# Tuning a two-helix minibinder against RadC

The target is the DNA repair protein RadC from Eubacteriales, possibly just one domain of it. The binding site is a largely hydrophobic helical surface bordered by charged side chains and loops. All structures and binding effects described here come from computation, not from measurement.

Target sequence: MEFTEIPVVRLKIIKEYDLKISDRNVYSADEAGPIFEDFIGGATLERLALLCIDSSNYAINVAILNIGNNKNVEVVPSEIFKIALLSNATSIIICHNHPSGLLEPSQYDIEVTKKIGRIGYLLGIKLIDSMIMGYNGEYFSMRNELKKAGEKNDSY

Starting binder, 63 residues: MEEIKELRKFFKKLYEQTYEDYKEYEKSGENPEMTEQLKRRLQELANIIKRLDKALEIVEKEQ

A model of the two together, with the target as the first chain:
């Protein structure tokens, strides 16, 4: 009997390269903004990035989840949490860029942020913020906008 | 919630694949470091599955 082969594969986290950052402590968009600017700033296509943070508030890693073509990038929350769970993260920050430079979140951005926040709450992985990166290091912070509105709690 | 069900399915499949690898390495005995790494990975995956099961229990109660 002749045999042919098919590969047996599995998923794992593989380091691609090191990102140089000025400070490993990440508590908010203030610290994450420069990291995301360095990581996905200036991208010509819409990208979704994930920053995983440990219980000491140290950045563990960053990952690109999707490279979208424009306004119709579908965010898949399960992909975010595959990485976060495998990274042993206790909190996360997500960021996508708008190649247009516009910082206003769409209704879709708001709804998906709420869903990711709820999943994170159920799994013990806090979504600290959802950010939009524009030009020249400018960013929108969903958490900061809720604070300005006199919002309220940590859940979205 | 469908996303948590998707995650649970994914990690259960990853556990099964990792378990088959572990059995192969354990049987051969040729790479004990890899065998130990796979054992630790199985423990980590089992813990992730437990967290997902707990989350599903919460969601089911809210329905």

Binder helix 1 runs past target S78, F81, K82 and L86 toward the loop bearing R10. Helix 2 lies against target L85, L122 and L123. Each round alters the best design so far and is compared with it.

## The target's R10 loop and hydrophobic surface

Q: Round 1 makes M1V and D21Y. Binder M1 rests on target I119, and D21 forms a salt bridge with target R10. Does this variant outperform the starting design?

A: No, it is predicted to underperform. V1 has no stable contact, Y21 lies against target V8, and binder E3 stops packing against target K115. The new aromatic contact apparently cannot repay these losses.

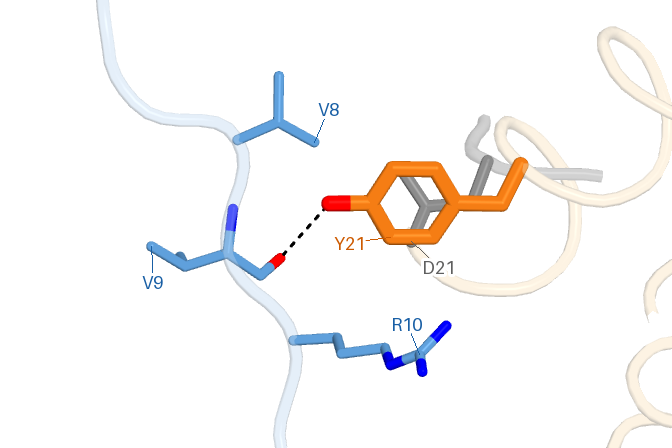
D21Y near target V8, V9 and R10, with the old side chain gray, the new one orange and target residues blue. Throughout, dashed lines are the polar contacts of just the one model drawn; the text goes by what most predictions agree on, which may be fewer bonds.

Q: Round 2 tries L52Y and I58Y, where the binder touches target L123 and L122 respectively. Are they worth making?

A: Probably not; predicted binding falls sharply. No reliable bound arrangement emerges. Tyrosine may be too bulky for one or both places.

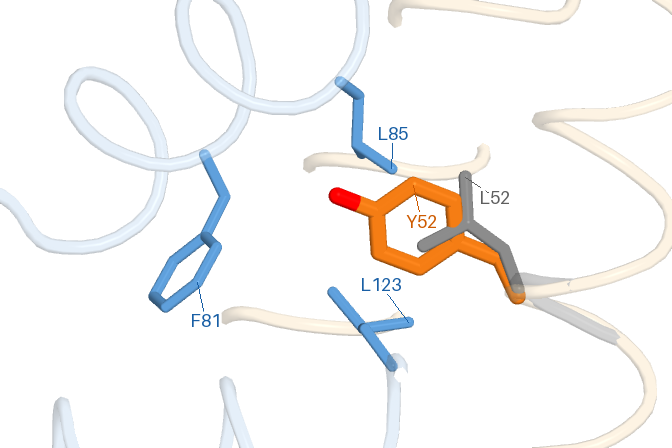
L52Y laid onto the earlier design's pose, beside target F81, L85 and L123.

Q: Round 3 pairs K9R with L52V. Binder K9 has no lasting target contact, while L52 leans on target L123. Do these changes impair binding?

A: No, they improve predicted binding, and both are carried forward. R9 stays free, and V52 only grazes target L85 and L123. Elsewhere, binder L14 now meets target R10, and Q17 hydrogen-bonds to the backbone of target V9. The binder may settle differently, though neither change can be credited alone.

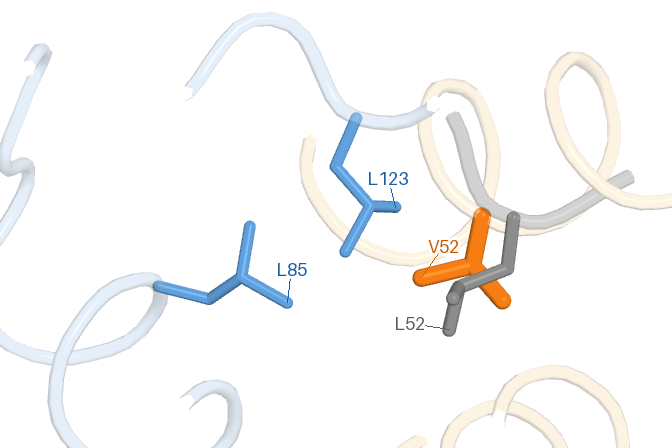
L52V beside target L85 and L123.

Q: Round 4 makes F11Q and Q17Y. Binder F11 covers target K82, L85 and L86, while Q17 bonds to target V9 and lies along R10. Is this variant the stronger binder?

A: No, it is predicted to be far weaker, and its placement is uncertain. Glutamine likely covers the leucines poorly, and tyrosine may not reproduce the backbone bond.

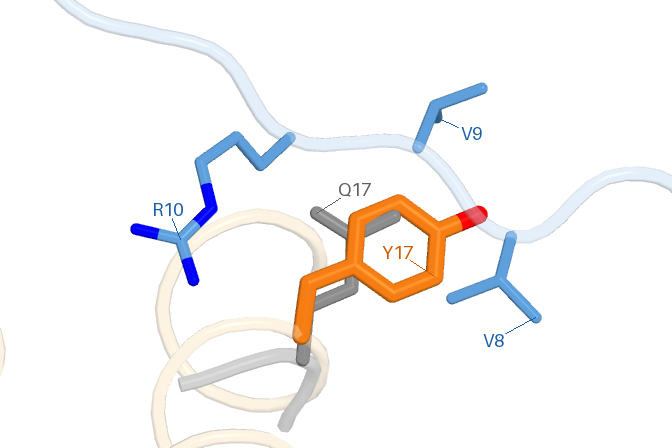
Q17Y near target V8, V9 and R10.

## The charged rim and neighbouring packing

Q: Round 5 tries L45M and E62W. Binder L45 brushes target L86, and E62 pairs with target R118. Is the exchange worthwhile?

A: Probably not; a large loss of binding is expected, with no dependable pose. Tryptophan cannot balance arginine's charge, but the methionine may also contribute.

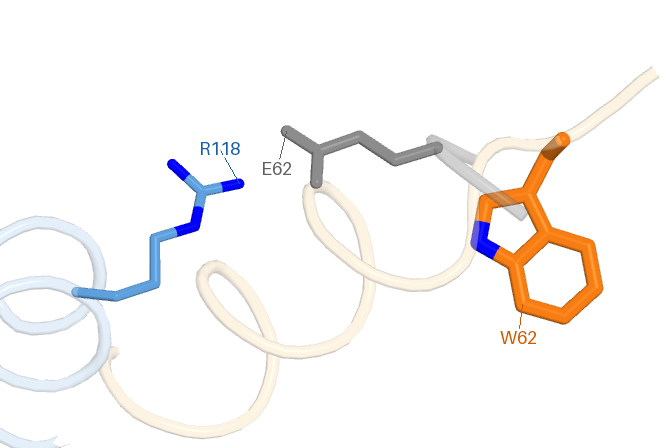
E62W laid onto the earlier design's pose, near target R118.

Q: Round 6 combines E6K and L45Y. Binder E6 hydrogen-bonds to target S78 near the like-charged E79, and L45 skims target L86. Does binding suffer?

A: Yes, in the prediction it does. Y45 packs against L86, but K6 hardly reaches S78. Binder E3 now bonds to S78 and gives up its salt bridge with target K115, while the contacts gained in round 3 disappear. Removing the charge repulsion seems not to offset this rearrangement.

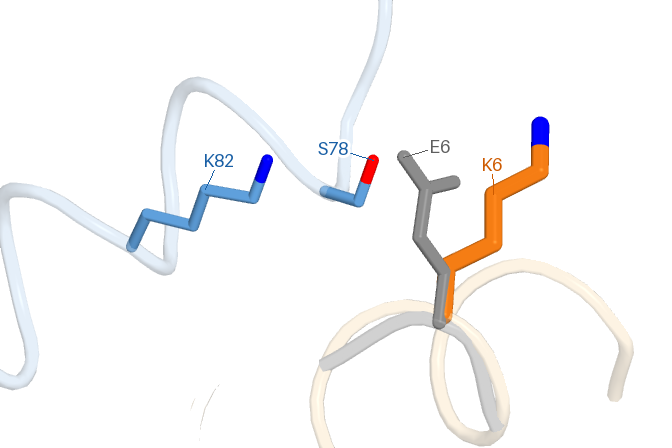
E6K beside target S78 and K82.

Q: Round 7 makes A55Y and E62D. Binder A55 sits against target L122 and L123, and E62 pairs with target R118. Does the variant beat the best design so far?

A: No, its predicted binding is much poorer, and it finds no convincing position. Tyrosine probably crowds a space that fits alanine, and aspartate shortens the reach toward R118.

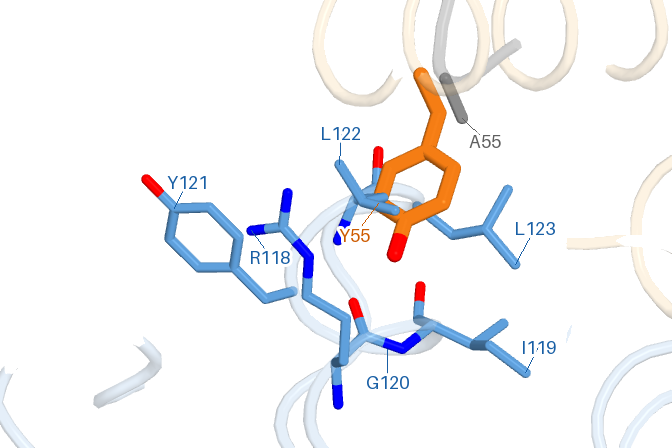
A55Y laid onto the earlier design's pose, beside target R118, I119, L122 and L123.

Q: Round 8 tries E3D and A55S. Binder E3 pairs with target K115 and touches I119, while A55 meets target L122 and L123. Are these small changes worth having?

A: Probably not; predicted binding drops steeply, leaving the pose unresolved. Aspartate may fall short of K115, and serine puts a hydroxyl against leucines. Both also favor helices less than the residues they replace.

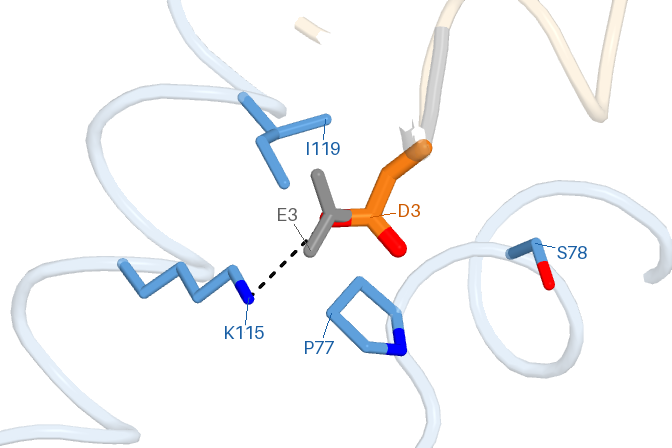
E3D near target P77, S78, K115 and I119.

## Around target L85, S78 and R10

Q: Round 9 pairs I48F with V52M. Binder I48 contacts target L85 and L86, and V52 lightly touches L85 and L123. Does the added bulk impair binding?

A: Yes, modelled binding weakens. F48 keeps L85 but loses L86, and M52 makes no firmer contact than valine, although binder M1 gains target L122. Shape seems to matter more here than size.

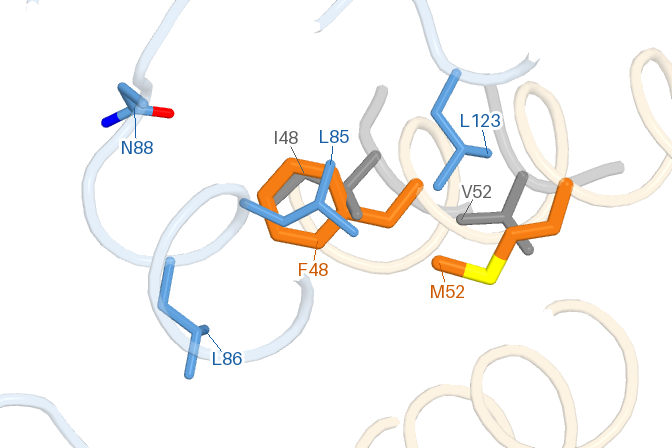
I48F and V52M near target L85, L86, N88 and L123.

Q: Round 10 makes E6A and D21Y, replacing the binder's hydrogen bond partner for target S78 and its salt bridge partner for target R10. Does this variant come out ahead?

A: No, it is predicted to bind less well. A6 loses contact, and Y21 lies on R10 without balancing its charge. Binder L14 and Q17 leave the loop, while binder R41 sits near R10, which probably adds repulsion.

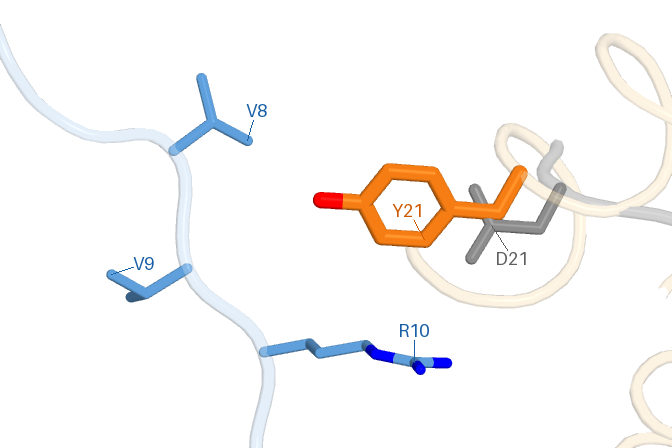
D21Y near target V8, V9 and R10.

Q: Round 11 tries L7P and I48V. Binder L7 nestles among target S78, F81 and K82, and I48 covers target L85 and L86. Is this pair worth adopting?

A: Probably not; binding is expected to fall a long way, and no trustworthy complex forms. Proline likely distorts helix 1, while valine offers less hydrophobic surface.

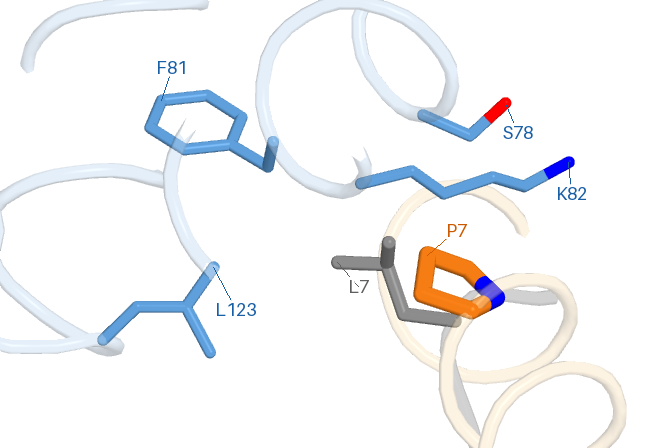
L7P beside target S78, F81, K82 and L123.

Q: Round 12 combines F11N and T18E. Binder F11 spans target K82, L85 and L86, and T18 just reaches target R10. Is binding harmed?

A: Yes, severely, by prediction. N11 only skims the leucines. E18 forms a salt bridge with R10, and binder F10 and L14 meet L86, but the contacts from round 3 vanish. As in round 4, a polar amide seems a poor substitute for the phenyl ring.

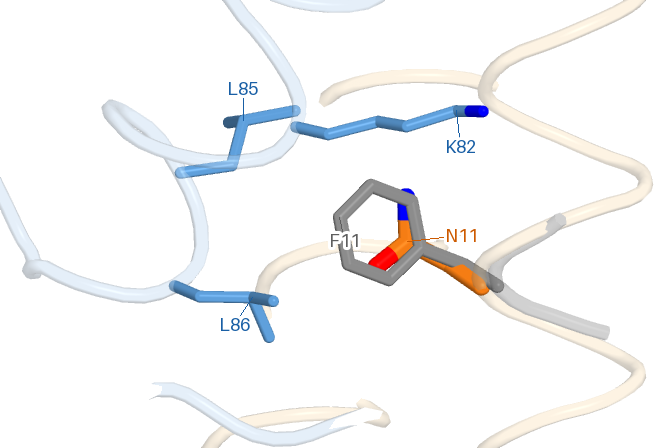
F11N beside target K82, L85 and L86.

Q: Round 13 makes E6T and V59I. Binder E6 bonds to target S78, and V59 rests on target L122. Does this variant surpass the best design so far?

A: No, it is predicted to fall short. I59 keeps L122, but T6 scarcely touches S78. Lysine, alanine and threonine at position 6 all lose the hydrogen bond, which suggests that it matters.

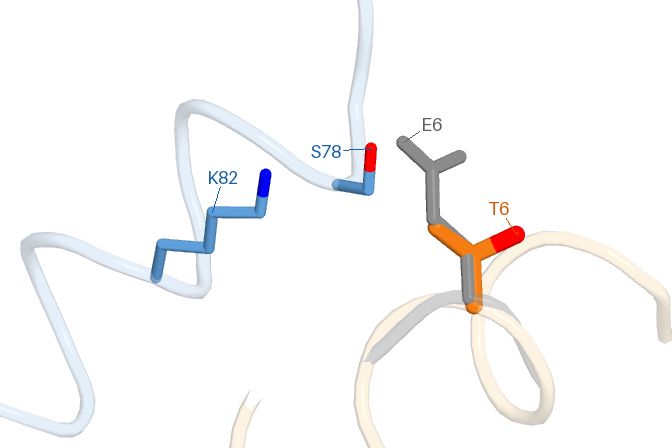
E6T beside target S78 and K82.

Q: Round 14 tries M1L and E62D, where the binder touches target I119 and pairs with target R118. Are these conservative changes worthwhile?

A: Probably not; predicted binding declines. Neither new residue holds its contact, perhaps for lack of reach, and binder L14 and Q17 slip off the target loop. The milder loss here points to A55Y as a source of trouble in round 7.

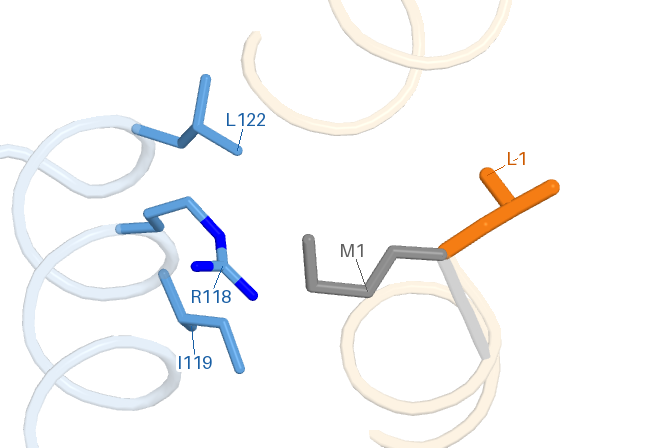
M1L near target R118, I119 and L122.

## From the target's loops to the binder's N-terminus

Q: Round 15 pairs Q17W with I48V. Binder Q17 engages the backbone of target V9 and the side of R10, while I48 meets target L85 and L86. Do the changes weaken binding?

A: Yes, the predicted loss is large. W17 finds no stable partner, V48 retains only L85, and binder L14 leaves R10. Both helices appear to lose some grip.

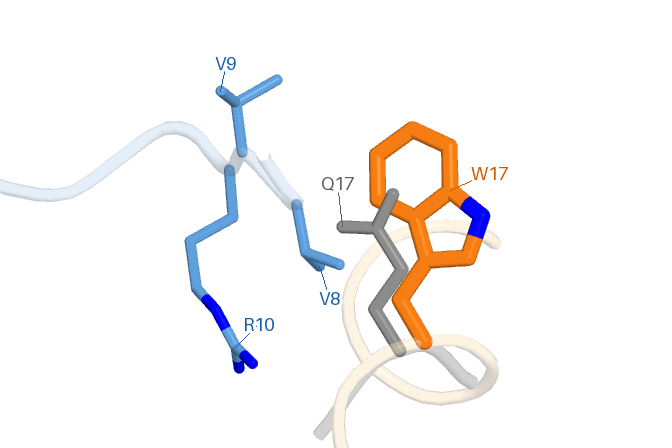
Q17W near target V8, V9 and R10.

Q: Round 16 makes T18E and I48K. Binder T18 grazes target R10, and I48 lies across target L85 and L86. Does this variant bind more strongly?

A: No, it is expected to bind more weakly. E18 pairs with R10, K48 keeps L85 and hydrogen-bonds to target N88, and binder F10 reaches L86. However, position 48 loses L86 and binder R41 approaches R10, which may outweigh the gains.

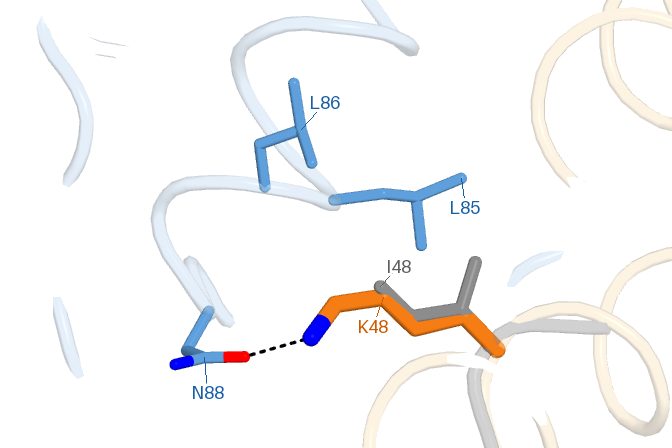
I48K beside target L85, L86 and N88.

Q: Round 17 tries Y25Q and E44Q, at binder positions without any lasting target contact. Are they worth making?

A: Probably, yes. A gain in binding is predicted, and both are carried forward. Q25 remains free, while Q44 hydrogen-bonds to target N88 and the backbone of L86. Unlike glutamate, its amide can donate hydrogen bonds, a plausible explanation, although Y25Q may contribute.

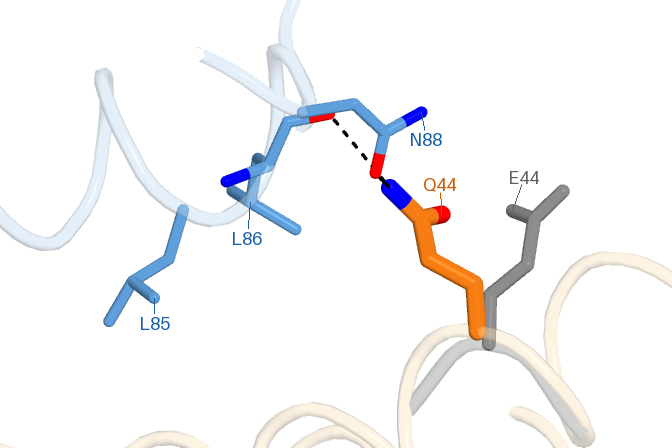
E44Q beside target L85, L86 and N88.

Q: Round 18 combines F10I and F11W. Binder F10 touches target L11 and K82, and F11 covers target K82, L85 and L86. Does this impair binding?

A: Yes, predicted binding is greatly impaired, and the binder has no well-defined placement. Both replacements are hydrophobic, so the patch may depend on phenylalanine's particular shape.

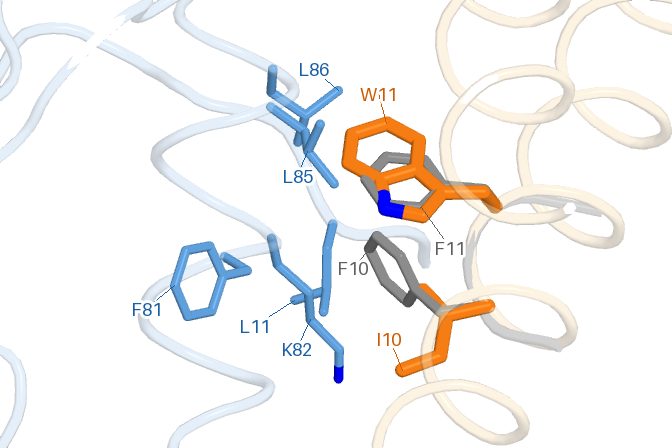
F11W and F10I laid onto the earlier design's pose, near target L11, F81, K82, L85 and L86.

Q: Round 19 makes M1Q and I4A. Binder M1 lies on target R118 and I119, and I4 brushes target L122. Does the variant outperform the best design so far?

A: No, it is predicted to do far worse. Neither Q1 nor A4 stays in contact, suggesting that this end benefits from hydrophobic cover.

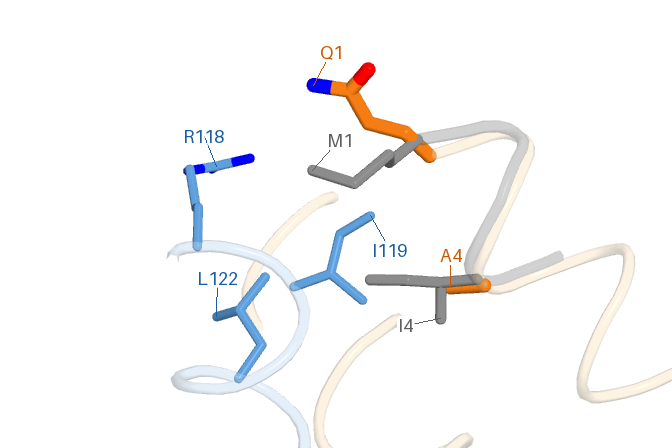
M1Q and I4A near target R118, I119 and L122.

## The whole interface

The overall best comes from round 17 and carries K9R, Y25Q, E44Q and L52V. Its predicted binding is far better than the starting design's, and its interface is modelled with confidence.

Final sequence: MEEIKELRRFFKKLYEQTYEDYKEQEKSGENPEMTEQLKRRLQQLANIIKRVDKALEIVEKEQ

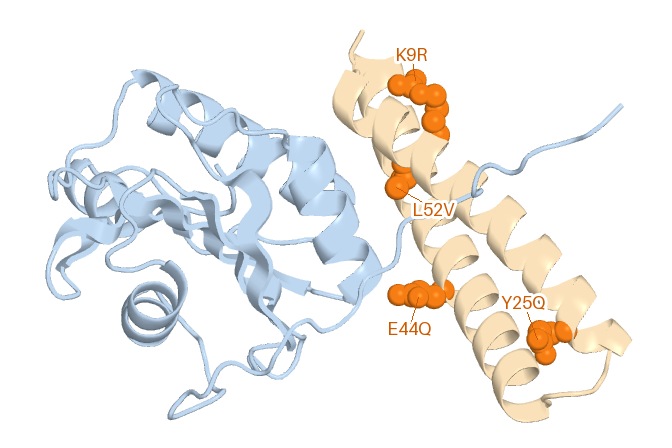
The final complex, with the target pale blue, the binder pale orange and side chains that differ from the start as orange spheres.

Because every round couples two changes, preferences at single positions remain inferences. The predictions favor a closely fitted hydrophobic centre: binder L7, F10, F11 and I48 over target F81, K82, L85 and L86, with small side chains at 52 and 55. Binder A55 and I58 cover target L122, and M1 covers R118 and I119.

At the rim, they favor polar side chains with suitable reach: binder E3 for target K115, E6 for S78 and K82, Q17 and D21 for the R10 loop, and Q44 for N88 and the L86 backbone. Binder R51 bonds to the backbone of target L123. Keeping E62 is also favored, although its salt bridge is not evident in the final complex.

The predictions discourage proline within helix 1, polar replacements for F11, shortened acidic side chains, and bulky aromatics at 17, 21, 48, 52 or 55. New contacts generally fail to pay when they come at the cost of existing hydrophobic packing.